# Interface chemistry of a minibinder against a four-helix bundle protein

The starting design is an 80-residue minibinder that rests its third and fourth helices against a four-helix bundle protein from Lujinxingia vulgaris. The structures and binding outcomes described here are all computed predictions, with no experimental measurements behind them.

Target sequence: MGKVLDNRVGQTSAVFDRAIELVHFLRRVGMHNFHHERLDCYQVAREVVDWLSNEKFPSGRSHLRDQTLRASESLLLNIAEGASHSGKSRTHHFRIALGSAAELCACLDLLPFKDKADHQNKLRRVGAMLSKL

Starting binder sequence: MLEELKKLMEELGMSEKEKREAIELYTSYENGESSPLESFVASLLIQFVSEVAQGTGASKEDLKEALQMILEMYRIAKAQ

Here is the predicted structure of the unmutated complex.
């Protein structure tokens, strides 16, 4: 269970975190035109993924846990993939990410996490951002 | 774009290693040889060079630092 996180997710997170730092740096030095919307979307999705990594899933629900974790990984990786492309490939990956956000939101309905509503709201924000990208 | 990138790196006084890394990042992207994560970093490089070419008040020191941040992302992206 604890070994199922994809090393690619960790590498992607390290790059995107630094990209967010770059945008903040560029704003401080007067370069305000650098497009950041795909990074904002990634950051909000990352908050949900990080929150999930700290939650303890109820025993006896291993299928739901696996589905939830797969949806969260799919969400984050497809945002990153769509952000890396243009045209139909970009649209394809953002559509997958949108579906993963909806799936993750539905999975959380079935889980007893006390603060899940806050993160479901973040997923709805991610969906809105993806629809506009 | 490659010529604009080279000109910028000369103006900023980037090291020979840094110049090779930036050229590698860009040309791999142009040749379709980049991983998805490397392609994302290349898109940041291209956007950065384009914004600088349109004009900026940022100092050469700040621009060098920004480009070095992009190269660090590249190093992470190509690590296996």
């Amino acid at each position: 269970m604890g070994k199922v996180l994809d090393n690619r997710v960790g590498q992607t997170s390290a790059v995107f975190d630094r990209a967010i730092e770059l945008v903040h740096f560029l704003r401080r030095v007067g370069m305000h035109n650098f497009h950041h919307e795909r990074l904002d979307c990634y950051q909000v999705a990352r908050e949900v993924v990080d929150w999930l990594s700290n939650e303890k899933f109820p025993s006896g629900r291993s299928h739901l846990r696996d589905q939830t974790l797969r949806a969260s990984e799919s969400l984050l990786l497809n945002i990153a993939e769509g952000a890396s492309h243009s045209g139909k490939s970009r649209t394809h990956h953002f559509r997958i990410a949108l579906g993963s956000a909806a799936e993750l939101c539905a999975c959380l309905d079935l889980l007893p996490f006390k603060d899940k509503a806050d993160h479901q709201n973040k997923l709805r924000r991610v969906g809105a951002m993806l629809s506009k990208l | 774009m490659l010529e604009e990138l080279k000109k910028l790196m000369e103006e900023l006084g980037m090291s020979e290693k840094e110049k090779r890394e930036a050229i590698e990042l860009y040309t791999s992207y142009e040749n379709g040889e980049s991983s998805p994560l490397e392609s994302f970093v290349a898109s940041l490089l291209i956007q950065f060079v384009s914004e600088v070419a349109q004009g900026t008040g940022a100092s050469k020191e700040d621009l060098k630092e920004a480009l070095q941040m992009i190269l660090e992302m590249y190093r992470i992206a190509k690590a296996q």

On the binder's third helix, Leu37 and Phe40 cover target Val15 and Phe16, while Leu44, Gln47, Phe48 and Glu51 follow the target loop around Met31 and Phe34. The fourth helix lays Met69, Met73 and Ile76 along a helical target face running from Gln11 to Phe25.

Each mutant is made from, and compared with, the parent sequence, meaning the best design so far. Residues belong to the binder unless assigned to the target.

## Phenylalanine in place of Gln47, isoleucine in place of Asp62

This mutant is classified as affinity-reducing in the prediction. Position 47 still meets target Phe34 and His35, and position 62 target Phe25 and Val29, so the more hydrophobic side chains find no new partners. Elsewhere, Phe40 and Ser43 lose target Arg38.

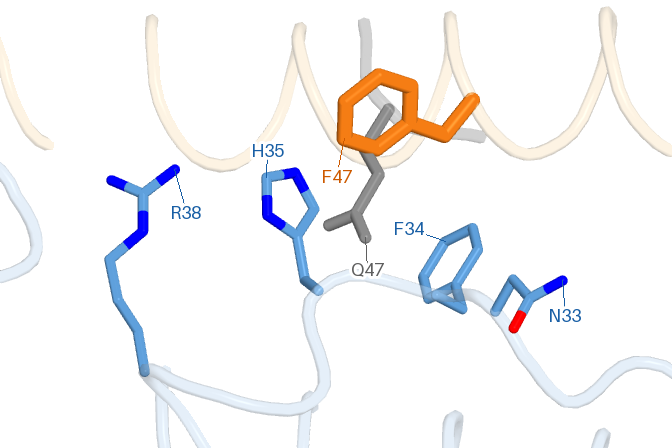
Phenylalanine in place of Gln47 near target Phe34 and His35, with the old side chain gray, the new one orange and target residues blue. Each close-up shows one of several predicted models, with close polar atoms joined by dashes; the text goes by what most predictions agree on, which may be fewer bonds.

## Methionine in place of Ala53, arginine in place of Lys78

It would seem that these edits leave predicted affinity about where it was. Lys78 only grazes target Gln11, and neither Ala53 nor the replacements engage the target steadily, which probably explains the indifference. The parent sequence is retained.

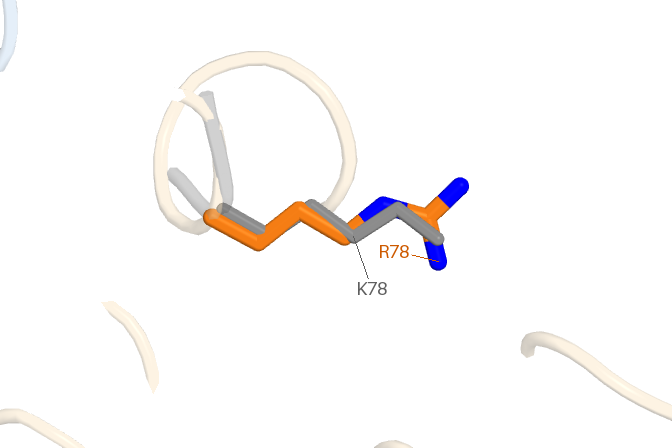
Arginine in place of Lys78, with no target residue near enough to draw.

## Glutamate in place of Gln47, arginine in place of Glu65, isoleucine in place of Met73

Assuming the binder acquires these edits, the complex is expected to be about as stable as before. All three positions keep their partners, with isoleucine covering target Val15, Arg18, Ala19 and Leu22 as methionine does. Phe40 and Ser43 again lose target Arg38, suggesting that those contacts are dispensable. The edits are not kept.

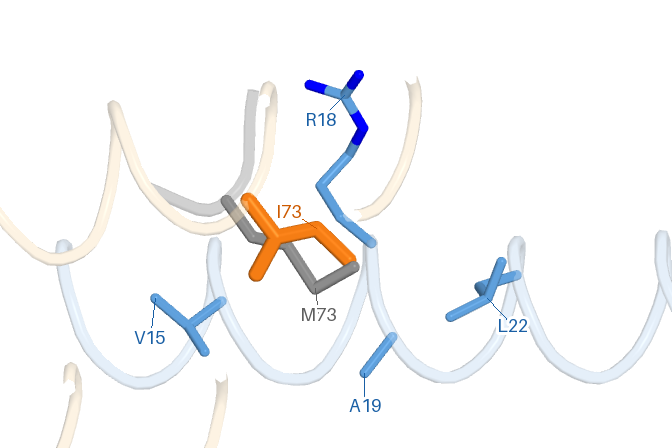
Isoleucine in place of Met73, among target Val15, Arg18, Ala19 and Leu22.

## Glutamine in place of Phe40, lysine in place of Glu51

This mutant is predicted to bind less tightly than the parent sequence. Phe40 fills a largely nonpolar site that includes target Val15, Phe16, Ala19 and Leu39, whereas polar glutamine only skims it. Lys51 keeps target Met31 but loses Asn33. Lost aromatic packing is a plausible cause, though the edits are not separated.

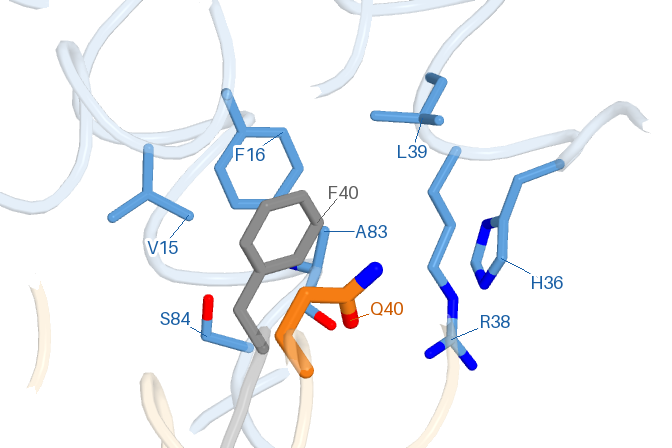
Glutamine in place of Phe40, near target Val15, Phe16 and Leu39.

## Arginine in place of both Gln47 and Ala58, phenylalanine in place of Ile76

The predicted classification is strongly affinity-reducing. The original residues touch target Phe34 and His35, Val29, and the patch around Val15, respectively. Added bulk at three separate sites may be hard to accommodate, but the mutant cannot be placed reliably, so no new contacts explain the result.

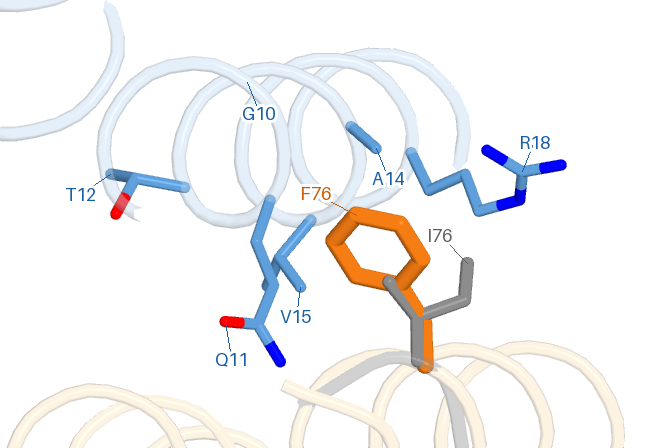
Phenylalanine in place of Ile76, overlaid on the parent's pose near target Gln11, Val15 and Arg18.

## Methionine in place of Phe40, phenylalanine in place of Gln47, histidine in place of Ala77

These edits appear to leave modelled affinity lower. Of Phe40's partners, methionine retains only target Phe16, suggesting that hydrophobicity without the ring's shape is insufficient. Position 47 also loses target His35, and the backbone at 76 and 77 gives up hydrogen bonds to target Gln11.

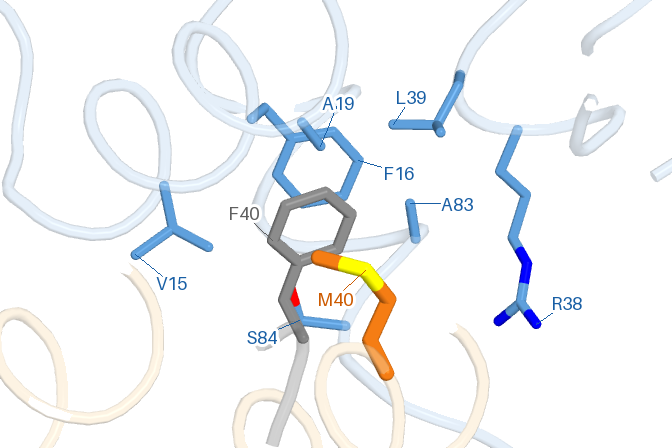
Methionine in place of Phe40, near target Val15, Phe16 and Ala19.

## Glutamate in place of Ser35, valine in place of Ile46, alanine in place of Glu51

With these edits, the complex is predicted to be more stable. Positions 35 and 46 have no steady target contact before or after. Glu51 lies against target Met31 and Asn33, whereas alanine touches that asparagine and adds a backbone hydrogen bond to it. A small side chain may let the target loop approach, although no mutant isolates this effect. All three edits enter the parent sequence.

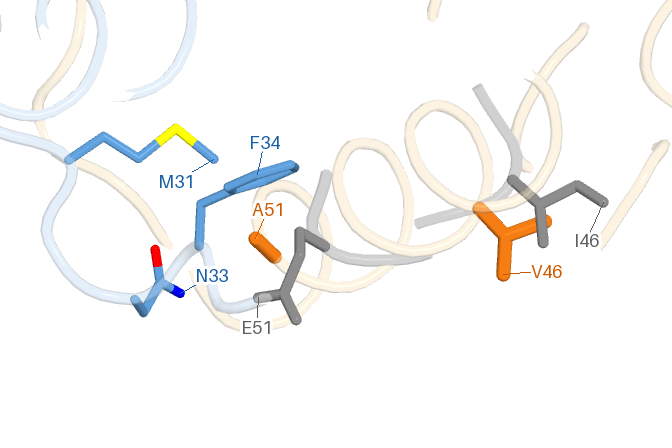
Alanine in place of Glu51 and valine in place of Ile46, with target Met31, Asn33 and Phe34.

## Glutamine in place of Ala51, glycine in place of Ala66, asparagine in place of Gln80

This mutant is expected to bind less tightly than the new parent sequence. Gln51 hydrogen-bonds to the backbone of target Asn33 but lacks alanine's packing. Gly66 largely withdraws from target Phe25 and may also loosen its own helix. Position 80 loses a marginal contact with target Gln11.

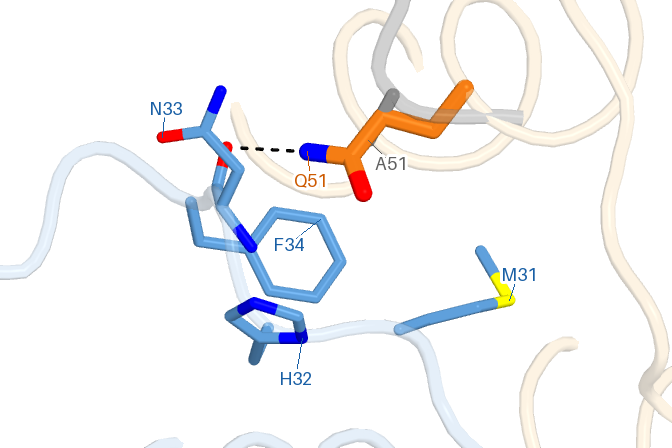
Glutamine in place of Ala51, beside target Met31, Asn33 and Phe34.

## Glutamine in place of Ser43, glutamate in place of Ile76

The computed classification is affinity-reducing. Ser43 hydrogen-bonds to target His36 in the current parent, while glutamine bonds to target Arg38. Glu76 loses target Arg18 and the backbone bond to target Gln11, and puts a charge against nonpolar target Ala14 and Val15, probably a poor match.

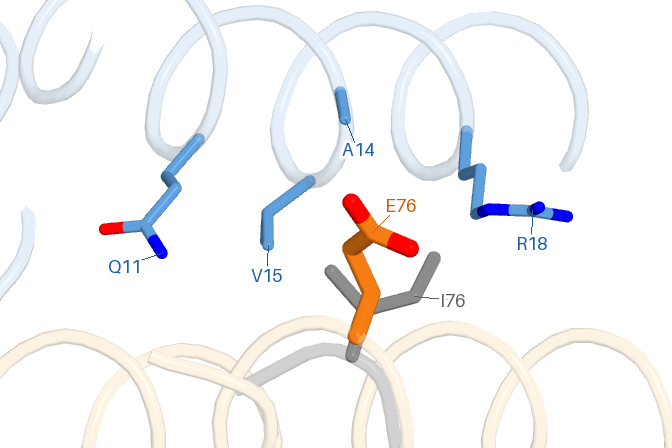
Glutamate in place of Ile76, near target Gln11, Ala14, Val15 and Arg18.

## Isoleucine in place of Phe48, leucine in place of Glu72, glycine in place of Ala79

It would seem that this combination lowers predicted affinity. Position 48 trades target Met31 for Leu22, and Ala51 loses its bond to target Asn33, hinting that the aromatic ring helps seat the target loop. Closer packing of Leu72 against target Arg18 does not compensate, and position 79 remains peripheral.

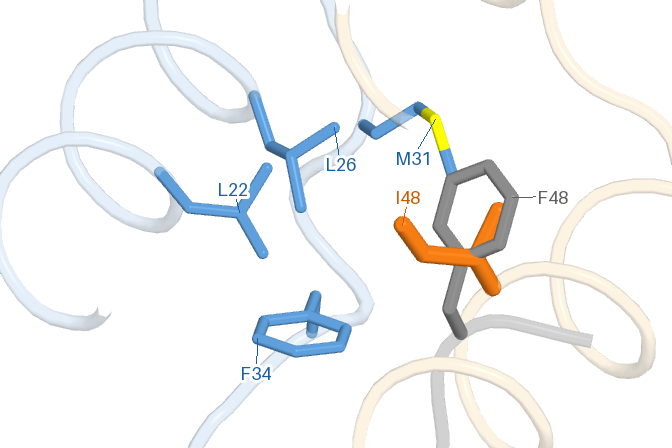
Isoleucine in place of Phe48, among target Leu22, Leu26, Met31 and Phe34.

## Tyrosine in place of Leu44, asparagine in place of Asp62, arginine in place of Glu65

Should the binder acquire these edits, the modelled complex becomes less stable. Positions 62 and 65 keep their partners. Tyrosine retains target His36 but exchanges target Phe34 for Leu22, and Ala51's bond to target Asn33 disappears. The larger side chain may displace the target loop.

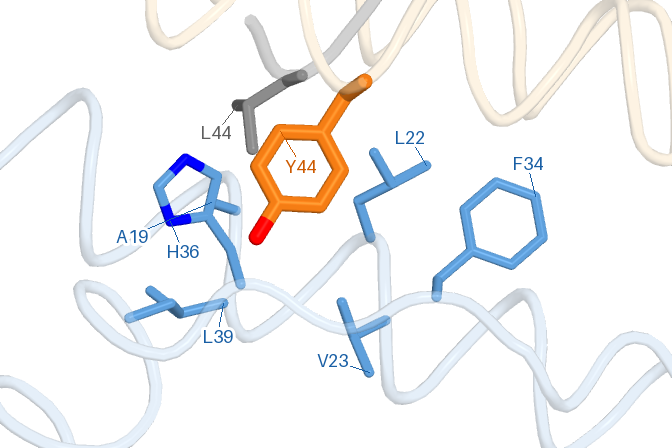
Tyrosine in place of Leu44, near target Leu22, Phe34 and His36.

## Glutamine in place of Leu37, asparagine in place of Leu63

Predicted binding is weaker than for the parent sequence. Gln37 hydrogen-bonds to target Thr12 but gives up leucine's packing against target Gln11 and Thr12, apparently a poor exchange. Position 63 only brushes target Met31 either way, so any cost there might arise within the binder's fold.

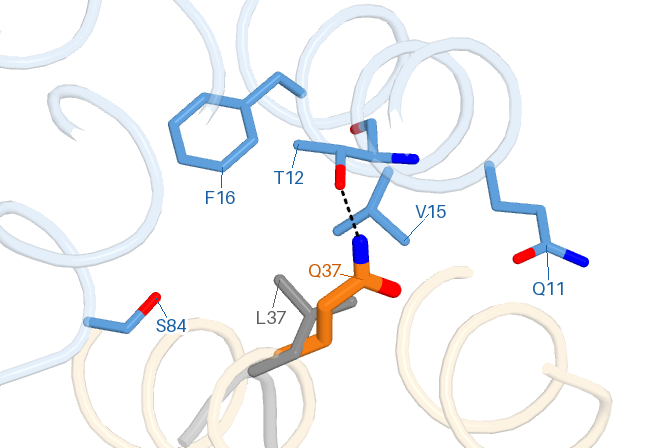
Glutamine in place of Leu37, near target Gln11, Thr12 and Val15.

## Arginine in place of Asp62, asparagine in place of Ala79

The prediction classifies this mutant as affinity-enhancing. Arginine meets target Phe25 and Val29 as aspartate does, but its long, positively charged side chain may better suit an aromatic neighbour. Asn79 turns a faint contact with target Gln11 into a backbone hydrogen bond. Either could contribute, and both join the parent sequence.

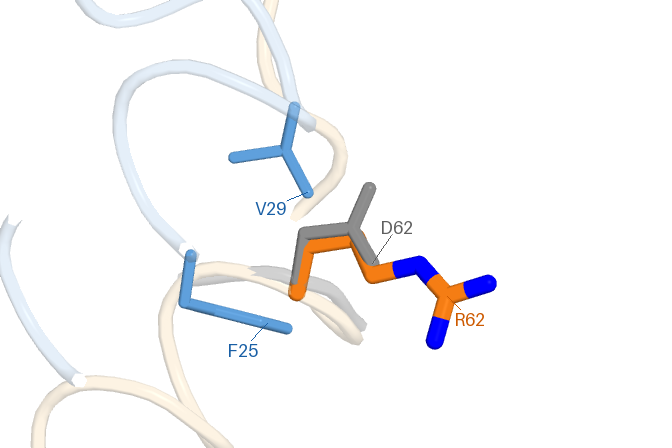
Arginine in place of Asp62, beside target Phe25 and Val29.

## Serine in place of Gln54, methionine in place of both Thr56 and Arg62

These edits seem to leave computed affinity much lower. Serine, probably too short, loses Gln54's hydrogen bond to target Asn33. The methionines keep the existing partners, target Met31 at position 56 and target Phe25 and Val29 at 62. Farther away, Phe40, Ser43 and Leu44 all release target His36.

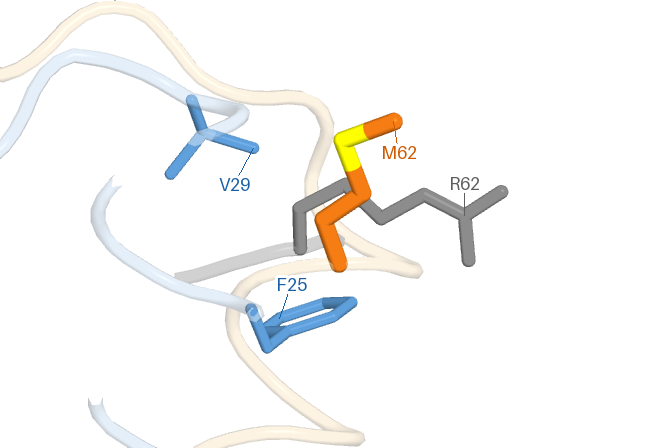
Methionine in place of Arg62, beside target Phe25 and Val29.

## Serine in place of Arg62, phenylalanine in place of Met69

Given these edits, the complex is expected to be far less stable. Both positions lose target Phe25: serine reaches only target Val29, while phenylalanine lies against target Arg18, Glu21 and Leu22. Uncovering that ring plausibly costs packing, and Phe40 and Ser43 also shift from target His36 to Arg38.

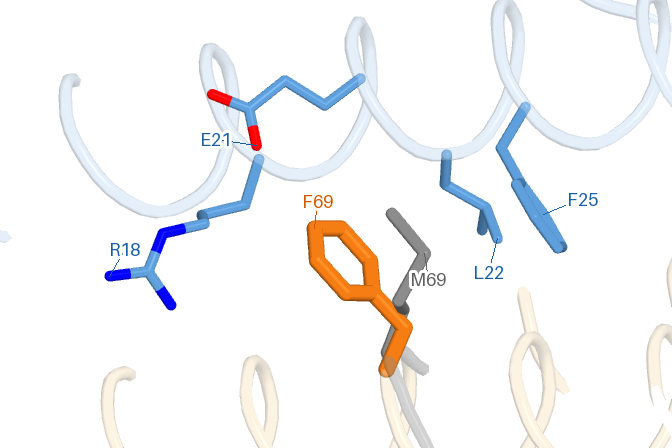
Phenylalanine in place of Met69, near target Arg18, Glu21, Leu22 and Phe25.

## Glycine in place of Ala51, phenylalanine in place of Leu63, lysine in place of Glu72

This mutant is predicted to bind far less tightly than the parent sequence. In the parent, Ala51 holds target Asn33, while the other two residues scarcely reach the target. Glycine could weaken the helix and phenylalanine crowd the fold, but no dependable bound arrangement emerges to support either explanation.

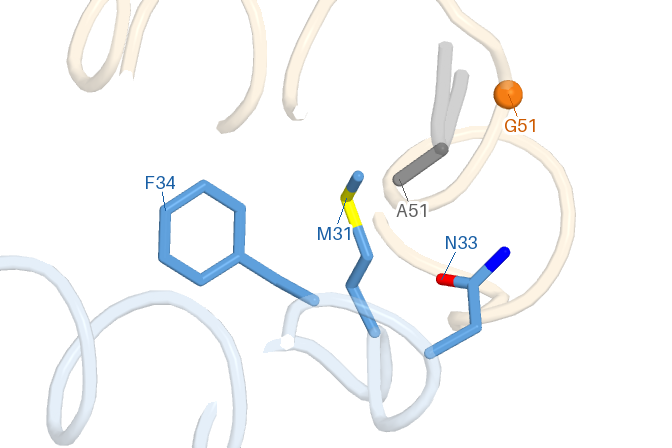
Glycine in place of Ala51, overlaid on the parent's pose near target Met31, Asn33 and Phe34.

## Phenylalanine in place of Ala51, leucine in place of Ala66, threonine in place of Gln80

The modelled classification is strongly affinity-reducing. Phe51 leaves target Asn33 for target Leu26, Val29 and Met31, Leu66 adds target Leu22, and position 80 stays marginal. Contacts from the third helix to target His36 vanish, suggesting that the added bulk disturbs the fit despite making new contacts.

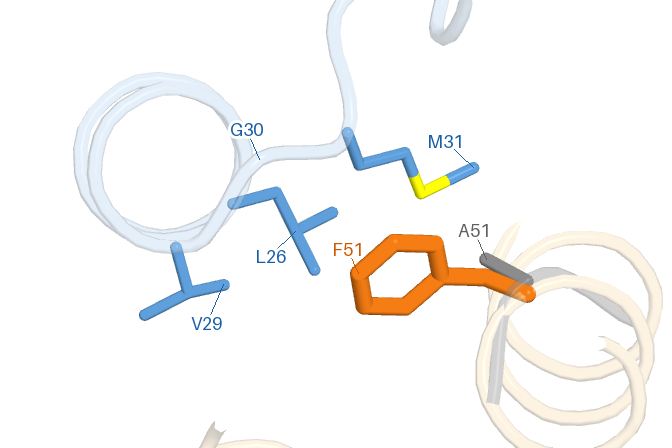
Phenylalanine in place of Ala51, with the old binder overlaid on the new pose near target Leu26, Val29 and Met31.

## Isoleucine in place of Phe48, arginine in place of Met69

It would seem that this pair leaves predicted affinity far lower. Isoleucine again loses target Met31. Arginine might be expected to pair with target Glu21, yet loses that contact and lies against nonpolar target Leu22 and Phe25. Phe40 and Ser43 also part from target His36.

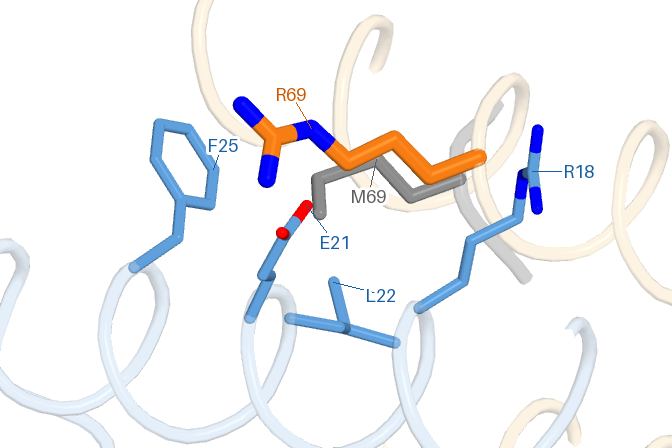
Arginine in place of Met69, near target Glu21, Leu22 and Phe25.

## Valine in place of Ala58, isoleucine in place of Met73

Assuming both edits, the predicted complex is much less stable. Val58 adds target Met31, Ile73 loses target Val15, and the third helix releases target His36. Because Ile73 appears in an earlier neutral mutant, crowding by valine or the changed parent background may be responsible.

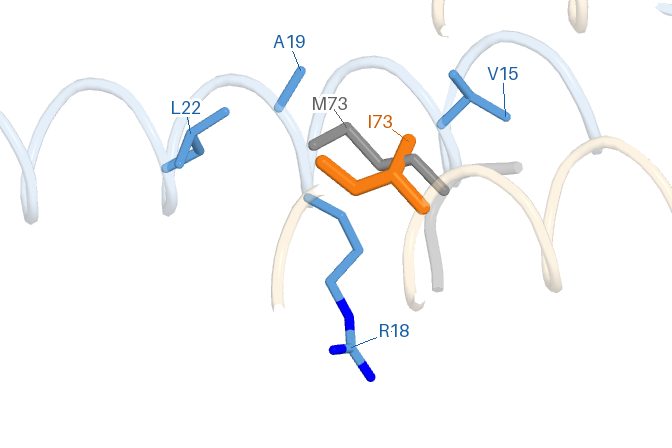
Isoleucine in place of Met73, beside target Val15, Arg18, Ala19 and Leu22.

## What the target asks of a binder

The best design overall carries Glu35, Val46, Ala51, Arg62 and Asn79. It is predicted to bind far better than the starting design, with a confidently modelled interface.

Final binder sequence: MLEELKKLMEELGMSEKEKREAIELYTSYENGESEPLESFVASLLVQFVSAVAQGTGASKERLKEALQMILEMYRIAKNQ

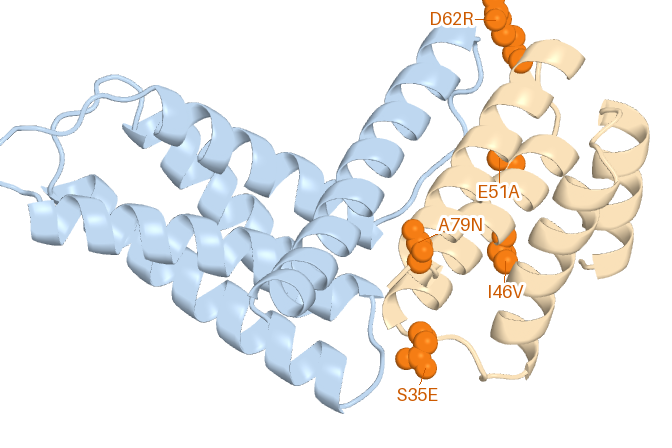
The final complex, with the target pale blue, the binder pale orange and side chains that differ from the start as orange spheres.

Since every mutant combines edits, preferences at single positions remain inferences. The predictions favor a nonpolar core: Leu37 and aromatic Phe40 around target Val15, aromatic Phe48 against target Leu26, Met31 and Phe34, and Met69, Met73 and Ile76 along the target helix. At its edge, they favor the long, cationic Arg62 beside target Phe25.

Around this core, they favor hydrogen bonds from Gln54 and the Ala51 backbone to target Asn33, and from the backbone at 76 and 79 to target Gln11. Phe40, Ser43 and Leu44 hold target His36, and losses there recur in mutants predicted to bind far more weakly. The predictions discourage polar replacements in the core, added bulk at Leu44 or at alanines 51, 58 and 66, and glycine within the interface helices.